Q: What is the target?

A: A nickel-type superoxide dismutase maturation protease from unclassified Caldilineaceae, possibly just one domain of it. The site is a strand surface bordered by loops and short helices.

Q: The target sequence is MSLTTPPAETETDIGLAERTSLPGDIRSAEHEPLPTAGRRELILRLCNLRRKIRVRGPSMLPAFAPGDELFLDPRAYRRRAPRVGDVVMARHPLAPQEIILKRVAFVSPDGRVFLRGDNPQASTDSRTLGLFSPEHILGRVTSRYLPS

The starting minibinder, our first template, is MLKEKSKKKIKKIIEEFKKKGNPFEVYLIPDKNGYYLIIFEEKDGKLYTYAYFFTKDGKVKRLPSYVLQ

Modelled complex:
Amino acid sequence: MSLTTPPAETETDIGLAERTSLPGDIRSAEHEPLPTAGRRELILRLCNLRRKIRVRGPSMLPAFAPGDELFLDPRAYRRRAPRVGDVVMARHPLAPQEIILKRVAFVSPDGRVFLRGDNPQASTDSRTLGLFSPEHILGRVTSRYLPS
Amino acid sequence: MLKEKSKKKIKKIIEEFKKKGNPFEVYLIPDKNGYYLIIFEEKDGKLYTYAYFFTKDGKVKRLPSYVLQ
């Protein structure tokens, strides 16, 4: 004797919250500190394949202090999308002359990014500006420049 | 527009983070094909990111989650 079981009403009963709250779905982003620029980075700088930039403002503390100098690869995203954890230079979408330095905290499937300053006390970023389109992403920070 | 079904699911997700008791932030960002729900949770000195995409017809897809240093 067999009993026919009606289909479960699972589409409304599958609680996304019940599954998405489980820790097992969390991936690690790469969290290695940026390397100090070595010979390769210095050669790339001389070949104009790196841009030297200076940190302004406290929004990336404690990772980067104001006055820190960094190397930027302006071509980093020609063939790949930004990744969560990358530190990028971006153009402010509402004030194009304003350049900001932030960490990528989310990447949408269409390549837009949520940028987030490391210091929440002093950051204007995607928390107020929304997702950044790829055209506003000017490059990836690749190394720290330490003179002497 | 965000459907009532999606609003109920978002509420349930937020309640789960409230139950955890850690500080968190929630952002709902419109997209041409739906909405991104992005949550940042601070736990043990680390930042956790969670993302969901809600379609216009009320379906939800979980996107990859990350821990940042």

What are the answers based on?

A: All structures and outcomes here are computed predictions, untested by experiment.

Q: The first mutant changes I to M at position 29, F to W at 40 and Y to S at 66. I29 touches target F114 and L131, F40 touches target A105, F114 and R116, and Y66 touches target R27, A29 and V84. Is this likely to strengthen binding?

A: No, it probably weakens it. The binder sits differently. M29 and W40 keep their partners, and W40 adds a hydrogen bond to the target's A105 backbone, but S66 only grazes V84. Lost packing or tryptophan's bulk could be responsible.

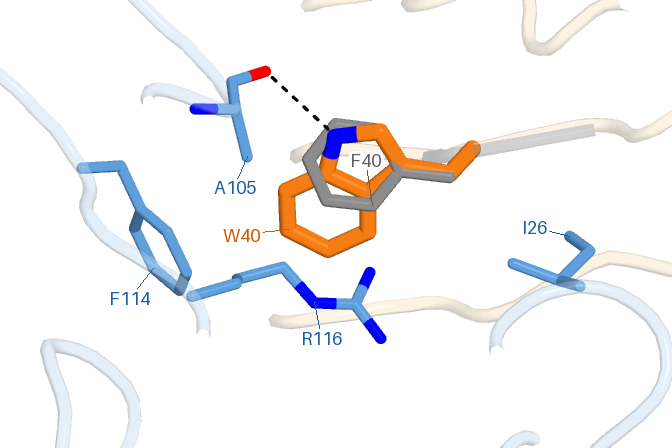
F to W at position 40 beside target I26, A105, F114 and R116, with the old side chain gray, the new orange and the target blue. Dashes in these pictures mark polar contacts in a single prediction; the text goes by what most predictions agree on, which may be fewer bonds.

Q: How does P to V at position 64 change affinity? This loop proline rests against target R27.

A: It probably leaves it unchanged. Valine, similarly small and nonpolar, keeps that contact, and a shift lets binder T49 hydrogen bond to the target's A105 backbone.

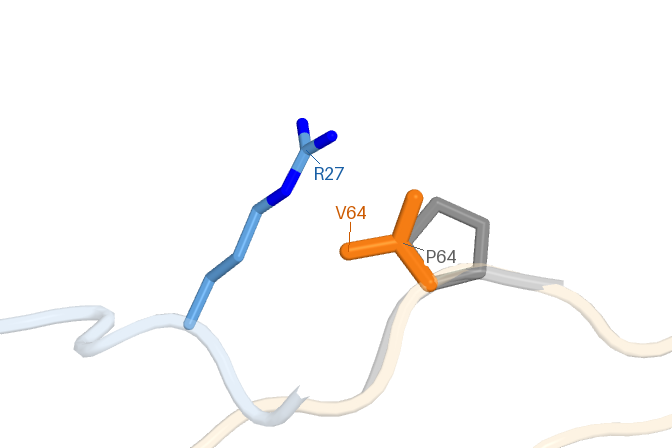
P to V at position 64 beside target R27.

Q: Take F to M at position 54, S to F at 65 and V to S at 67. F54 has no steady contact, while S65 and V67 touch target I26 and pair backbones with target R27, and V67 also with A29. True or false: these would boost affinity.

A: False; predicted affinity goes down. In a new pose, M54 and F65 make no steady contact and S67 just brushes target V84. Losing the tail's backbone pairing is a plausible cause.

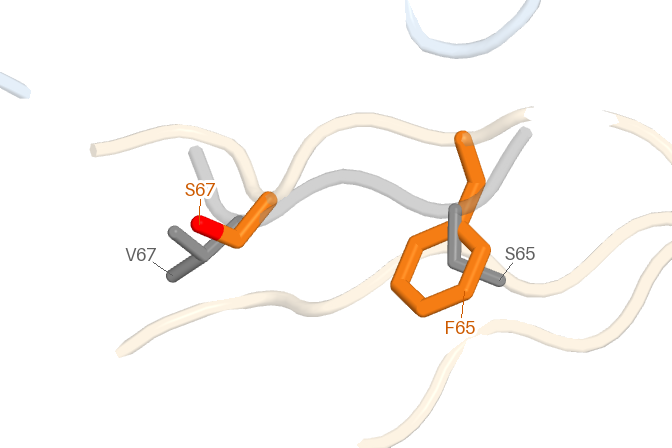
V to S at position 67 and S to F at 65, with no target residue close enough to draw.

Q: Is binding gained or reduced with Y to E at position 27, F to Q at 40 and Y to H at 52? Y27 lies against target F114 and R127, F40 covers target A105, F114 and R116, and Y52 has no steady partner.

A: Greatly reduced, the prediction says. The pose changes, E27 keeps its partners and H52 has none. Q40 hydrogen bonds to R116 but leaves A105 and F114, suggesting that a polar amide covers this nonpolar patch poorly.

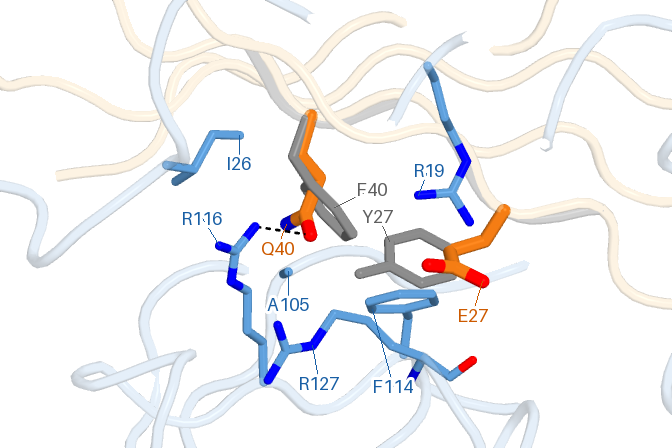
F to Q at position 40 and Y to E at 27 among target R19, I26, A105, F114, R116 and R127.

Q: Is V to I at position 67 likely to strengthen binding? Besides pairing backbones, V67 touches target I26 and S28.

A: No, it is probably neutral. I67 loses S28 but keeps I26 and the backbone bonds, which may matter more than an extra carbon.

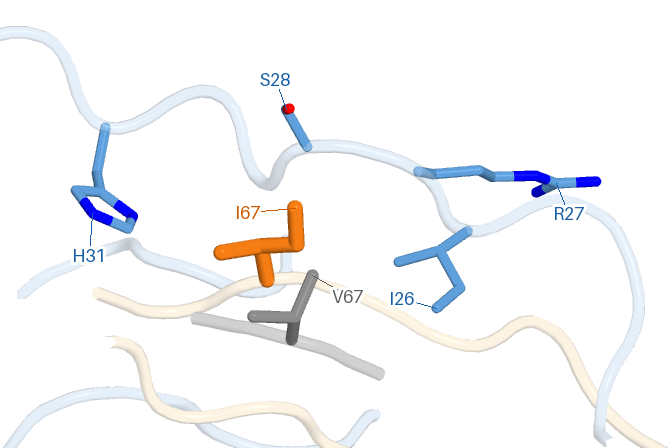
V to I at position 67 near target I26, R27, S28 and H31.

Q: How does affinity change with K to E at position 20, Y to M at 48 and Y to P at 50? K20 grazes target S21, Y48 leans on target I26, and Y50 skims it.

A: It probably falls. The binder reorients, and none of the new residues holds a contact. Proline lacks a backbone NH and may disrupt the strand.

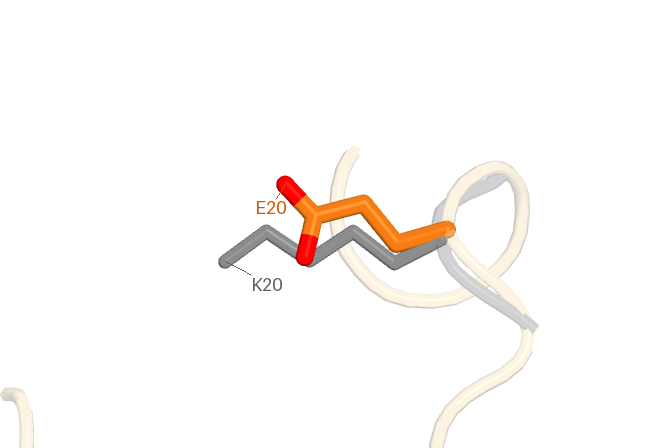
K to E at position 20, with no target residue within drawing range.

Q: Consider I to T at position 29, Y to K at 50 and Y to W at 66. I29 meets target F114 and L131, Y50 skims target I26, and Y66 meets target R27, A29 and V84. True or false: affinity would rise.

A: False; predicted affinity drops sharply. No reliable placement emerges, so there are no contacts to interpret. Threonine may be too small and polar for F114 and L131, but any of the three could be responsible.

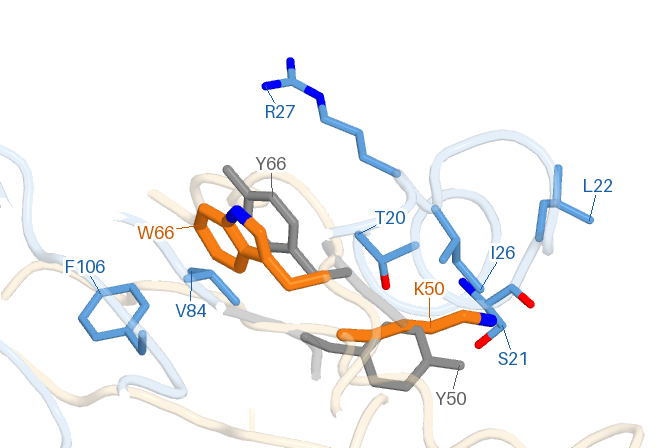
Y to W at position 66 and Y to K at 50, laid onto the template's pose near target T20, S21, L22, I26, R27, V84 and F106.

Q: Is binding gained or reduced with Y to K at position 27, L to F at 47 and F to E at 54? Y27 contacts target F114 and R127, L47 contacts target R116, and F54 has no steady partner.

A: Much reduced, as modelled, with no trustworthy pose. Lysine near R127 might be repelled, though that is only a guess.

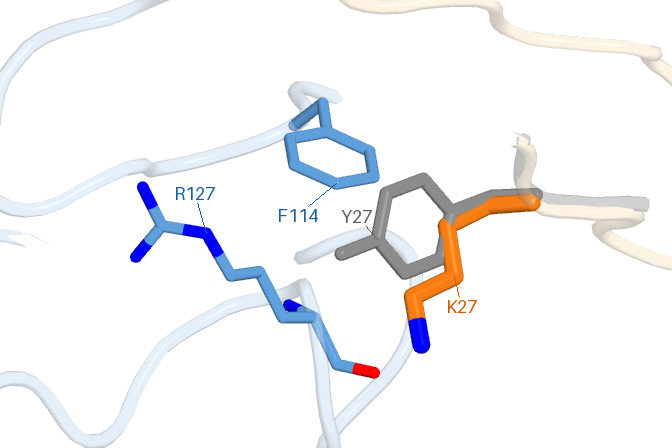
Y to K at position 27, laid onto the template's pose beside target F114 and R127.

Q: Are E to R at position 42, R to A at 62 and S to T at 65 likely to strengthen binding? E42 has no steady contact, R62 grazes target T20, and S65 touches target I26 and bonds to R27's backbone.

A: No, they are probably neutral. T65 adds a backbone bond to target D25, and A62 brushes target L22. However, R42 approaches the like-charged target R116, and binder E25 loses its salt bridge to target R127. Gains and losses may cancel.

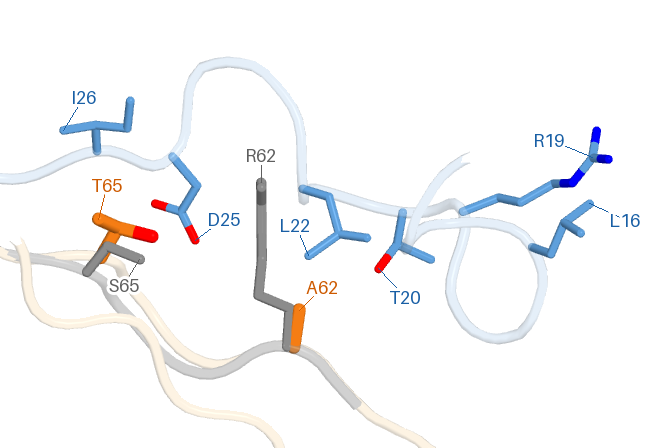
S to T at position 65 and R to A at 62 near target L16, R19, T20, L22, D25 and I26.

Q: How does K to R at position 20 change affinity? This helix lysine only just reaches target S21.

A: It probably stays the same. Arginine keeps the charge and settles against target L22, apparently too peripheral a contact to matter.

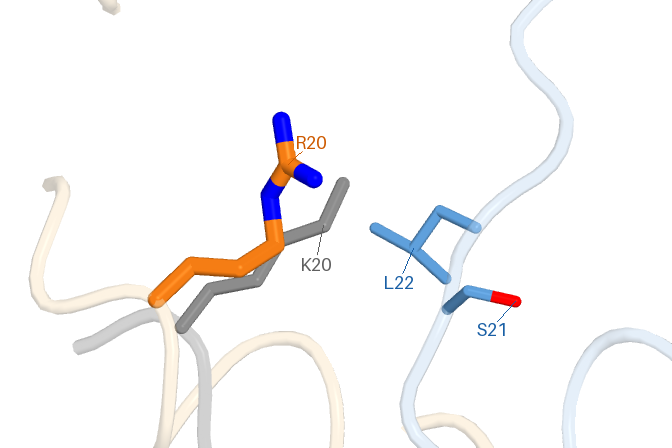
K to R at position 20 beside target S21 and L22.

Q: True or false: F to L at position 54, which has no steady target contact, would boost affinity.

A: False; predicted affinity stays level. The pose shifts, but leucine also stays off the interface, which likely explains it.

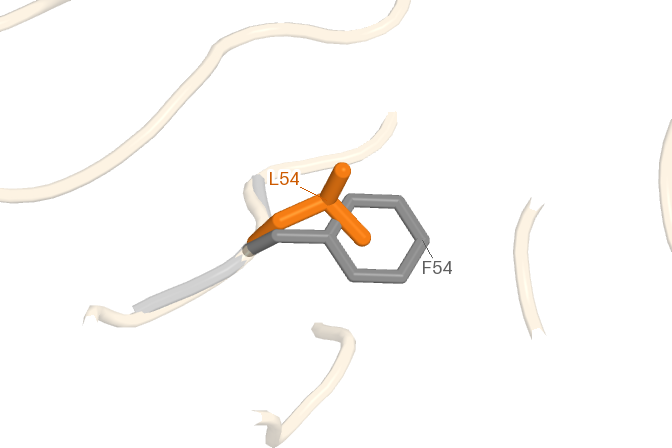
F to L at position 54, with no target residue near enough to show.

Q: Is binding gained or reduced with E to L at position 42, L to F at 63 and Q to N at 69? E42 has no steady partner, L63 touches target F106, and Q69 lies against target H31 and hydrogen bonds to it.

A: Gained, by prediction, and this mutant becomes the template. In a new pose, L42 meets target I26 and A29, F63 spans F106 and P109, and N69 keeps the H31 bond while resting on target E32. Broader nonpolar contact may help, though no one mutation can be credited.

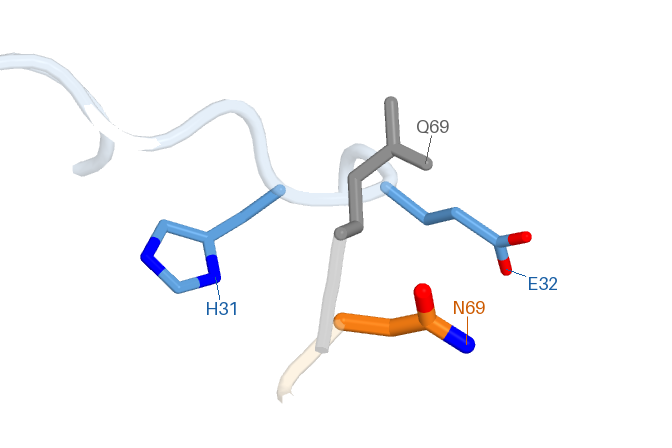
Q to N at position 69 beside target H31 and E32.

Q: Are F to D at position 24, E to D at 25 and Y to H at 27 likely to strengthen binding? In this template, F24 touches target T20 and bonds to S21, E25 touches target I26 and forms a salt bridge with R116, and Y27 contacts target R19, F114 and R127.

A: No, they probably weaken it. Both aspartates pair with R116, and D25 with R127 too, but the pose changes and the contacts with R19, T20, S21 and I26 go. Extra salt bridges seem not to compensate.

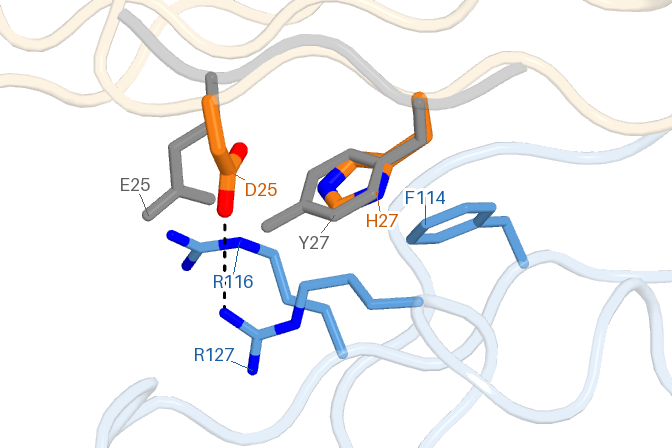
E to D at position 25 and Y to H at 27 near target F114, R116 and R127.

Q: How does affinity change with K to L at position 7, Y to R at 35 and Y to L at 36? K7 touches target I14, Y35 has no steady contact, and Y36 covers target F106, S108 and L131.

A: It probably falls steeply. L7 and R35 hold no contact, L36 loses S108, and binder L28 leaves target L16. Leucine may fill the ring's space poorly, or losing K7 may loosen the helix from the target.

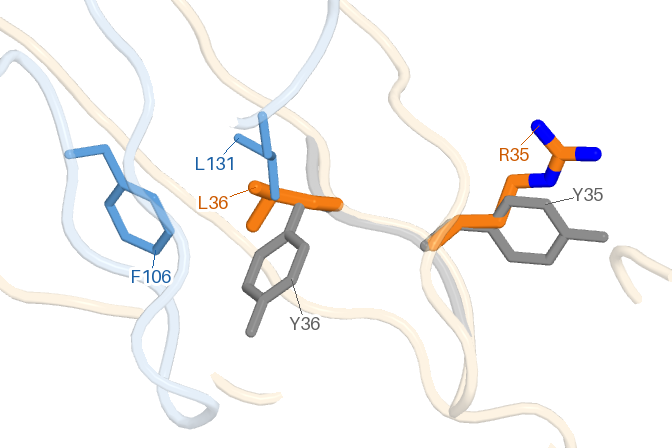
Y to L at position 36 and Y to R at 35, with target F106 and L131.

Q: Take L to D at position 28, I to V at 38 and L to E at 47. L28 touches target L16, I38 touches target F106 and F114, and L47 touches target I26 and R116. True or false: these would boost affinity.

A: False; predicted affinity goes down a long way. D28 abandons L16 and merely grazes target R19, and V38 no longer reaches F106. E47 forms a salt bridge with R116, but binder E25 loses its own. Thinner hydrophobic packing is the likely cost.

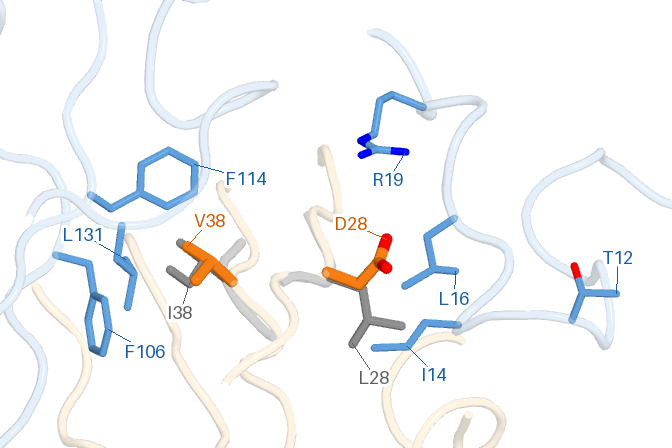
L to D at position 28 and I to V at 38 among target T12, I14, L16, R19, F106, F114 and L131.

Q: Is binding gained or reduced with I to D at position 10, Y to R at 35 and L to H at 42? Only L42 has steady contacts, with target I26 and A29.

A: Neither; it is predicted to be unchanged. The pose differs, D10 and R35 stay off the target, and H42 only brushes target R116. Leucine therefore seems dispensable at 42.

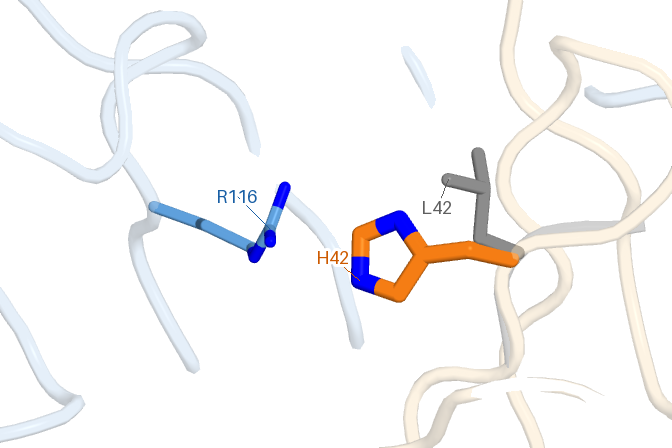
L to H at position 42 beside target R116.

Q: Is Y to E at position 66 likely to strengthen binding? In this template, Y66 touches only target V84.

A: Yes, likely, and the mutation is carried forward. E66 still touches V84, and binder L68 now joins it. The slimmer side chain may let the tail settle, but no salt bridge appears and the contacts explain little.

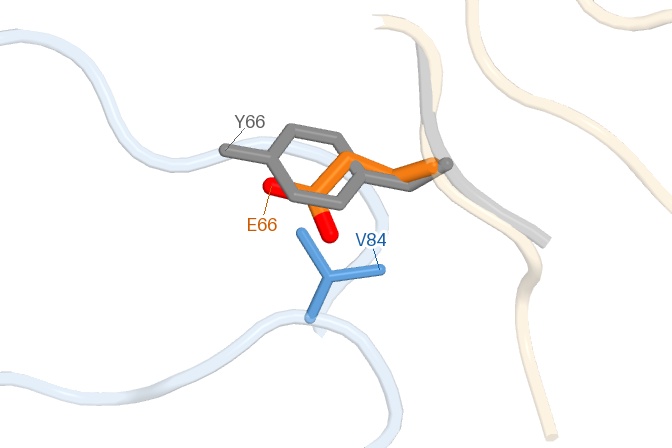
Y to E at position 66 beside target V84.

Q: How does affinity change with Y to N at position 27, I to L at 29 and S to T at 65? Y27 touches target F114 and R127, I29 touches target F114 and L131, and S65 now has no steady contact.

A: It probably rises, and all three are kept. N27 retains only F114, L29 adds target G130, and T65 stays clear. Binder K7 gains a salt bridge with target D13, while binder Y36 loses S108. Leucine may fit better beside a smaller residue at 27, though the effects cannot be separated.

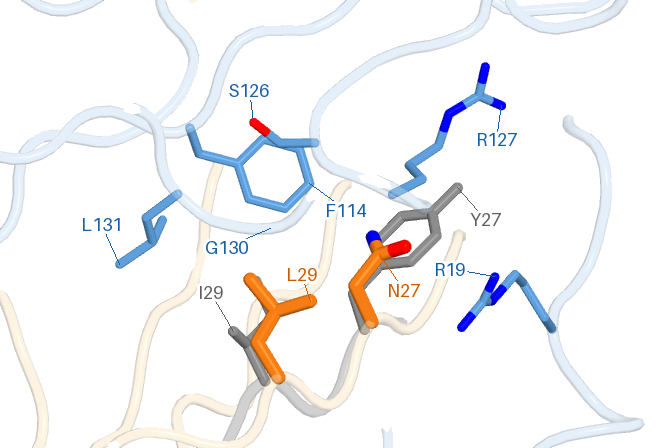
I to L at position 29 and Y to N at 27 among target R19, F114, S126, R127, G130 and L131.

Q: Which design is best overall?

A: That last mutant, predicted to bind far better than the start, with a confidently modelled interface. Its sequence is MLKEKSKKKIKKIIEEFKKKGNPFEVNLLPDKNGYYLIIFELKDGKLYTYAYFFTKDGKVKRFPTEVLN

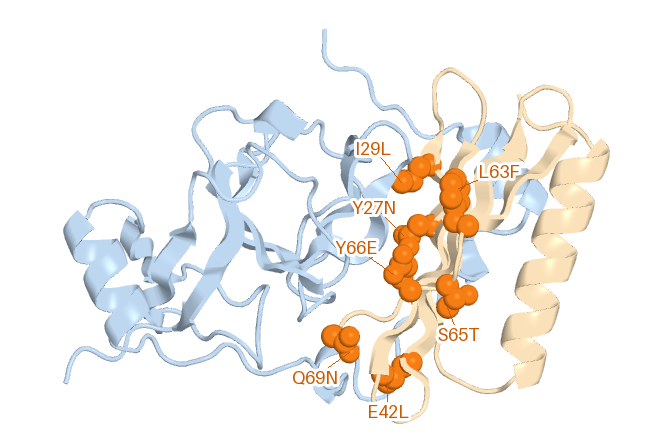
The final complex, with the target pale blue, the binder pale orange and the side chains that differ from the start as orange spheres.

Q: What does this target want from a binder?

A: The predictions favor hydrophobic cover for target F106, F114 and L131, supplied by binder L29, Y36, I38, F40 and F63, with binder L28 on target L16. Around that core, binder E25 and D31 offer acids to target R116 and R112, and binder K7 and K18 offer bases to target D13 and E18. In the tail, glutamate is preferred to tyrosine at 66, with L68 against target V84 and H31. Position 27 need not be aromatic, and 20, 42 and 54 tolerate some change.

The predictions argue against shrinking the core's side chains or making them polar, trading packing for salt bridges, and putting proline at 50, although these warnings all come from mutants with several changes at once.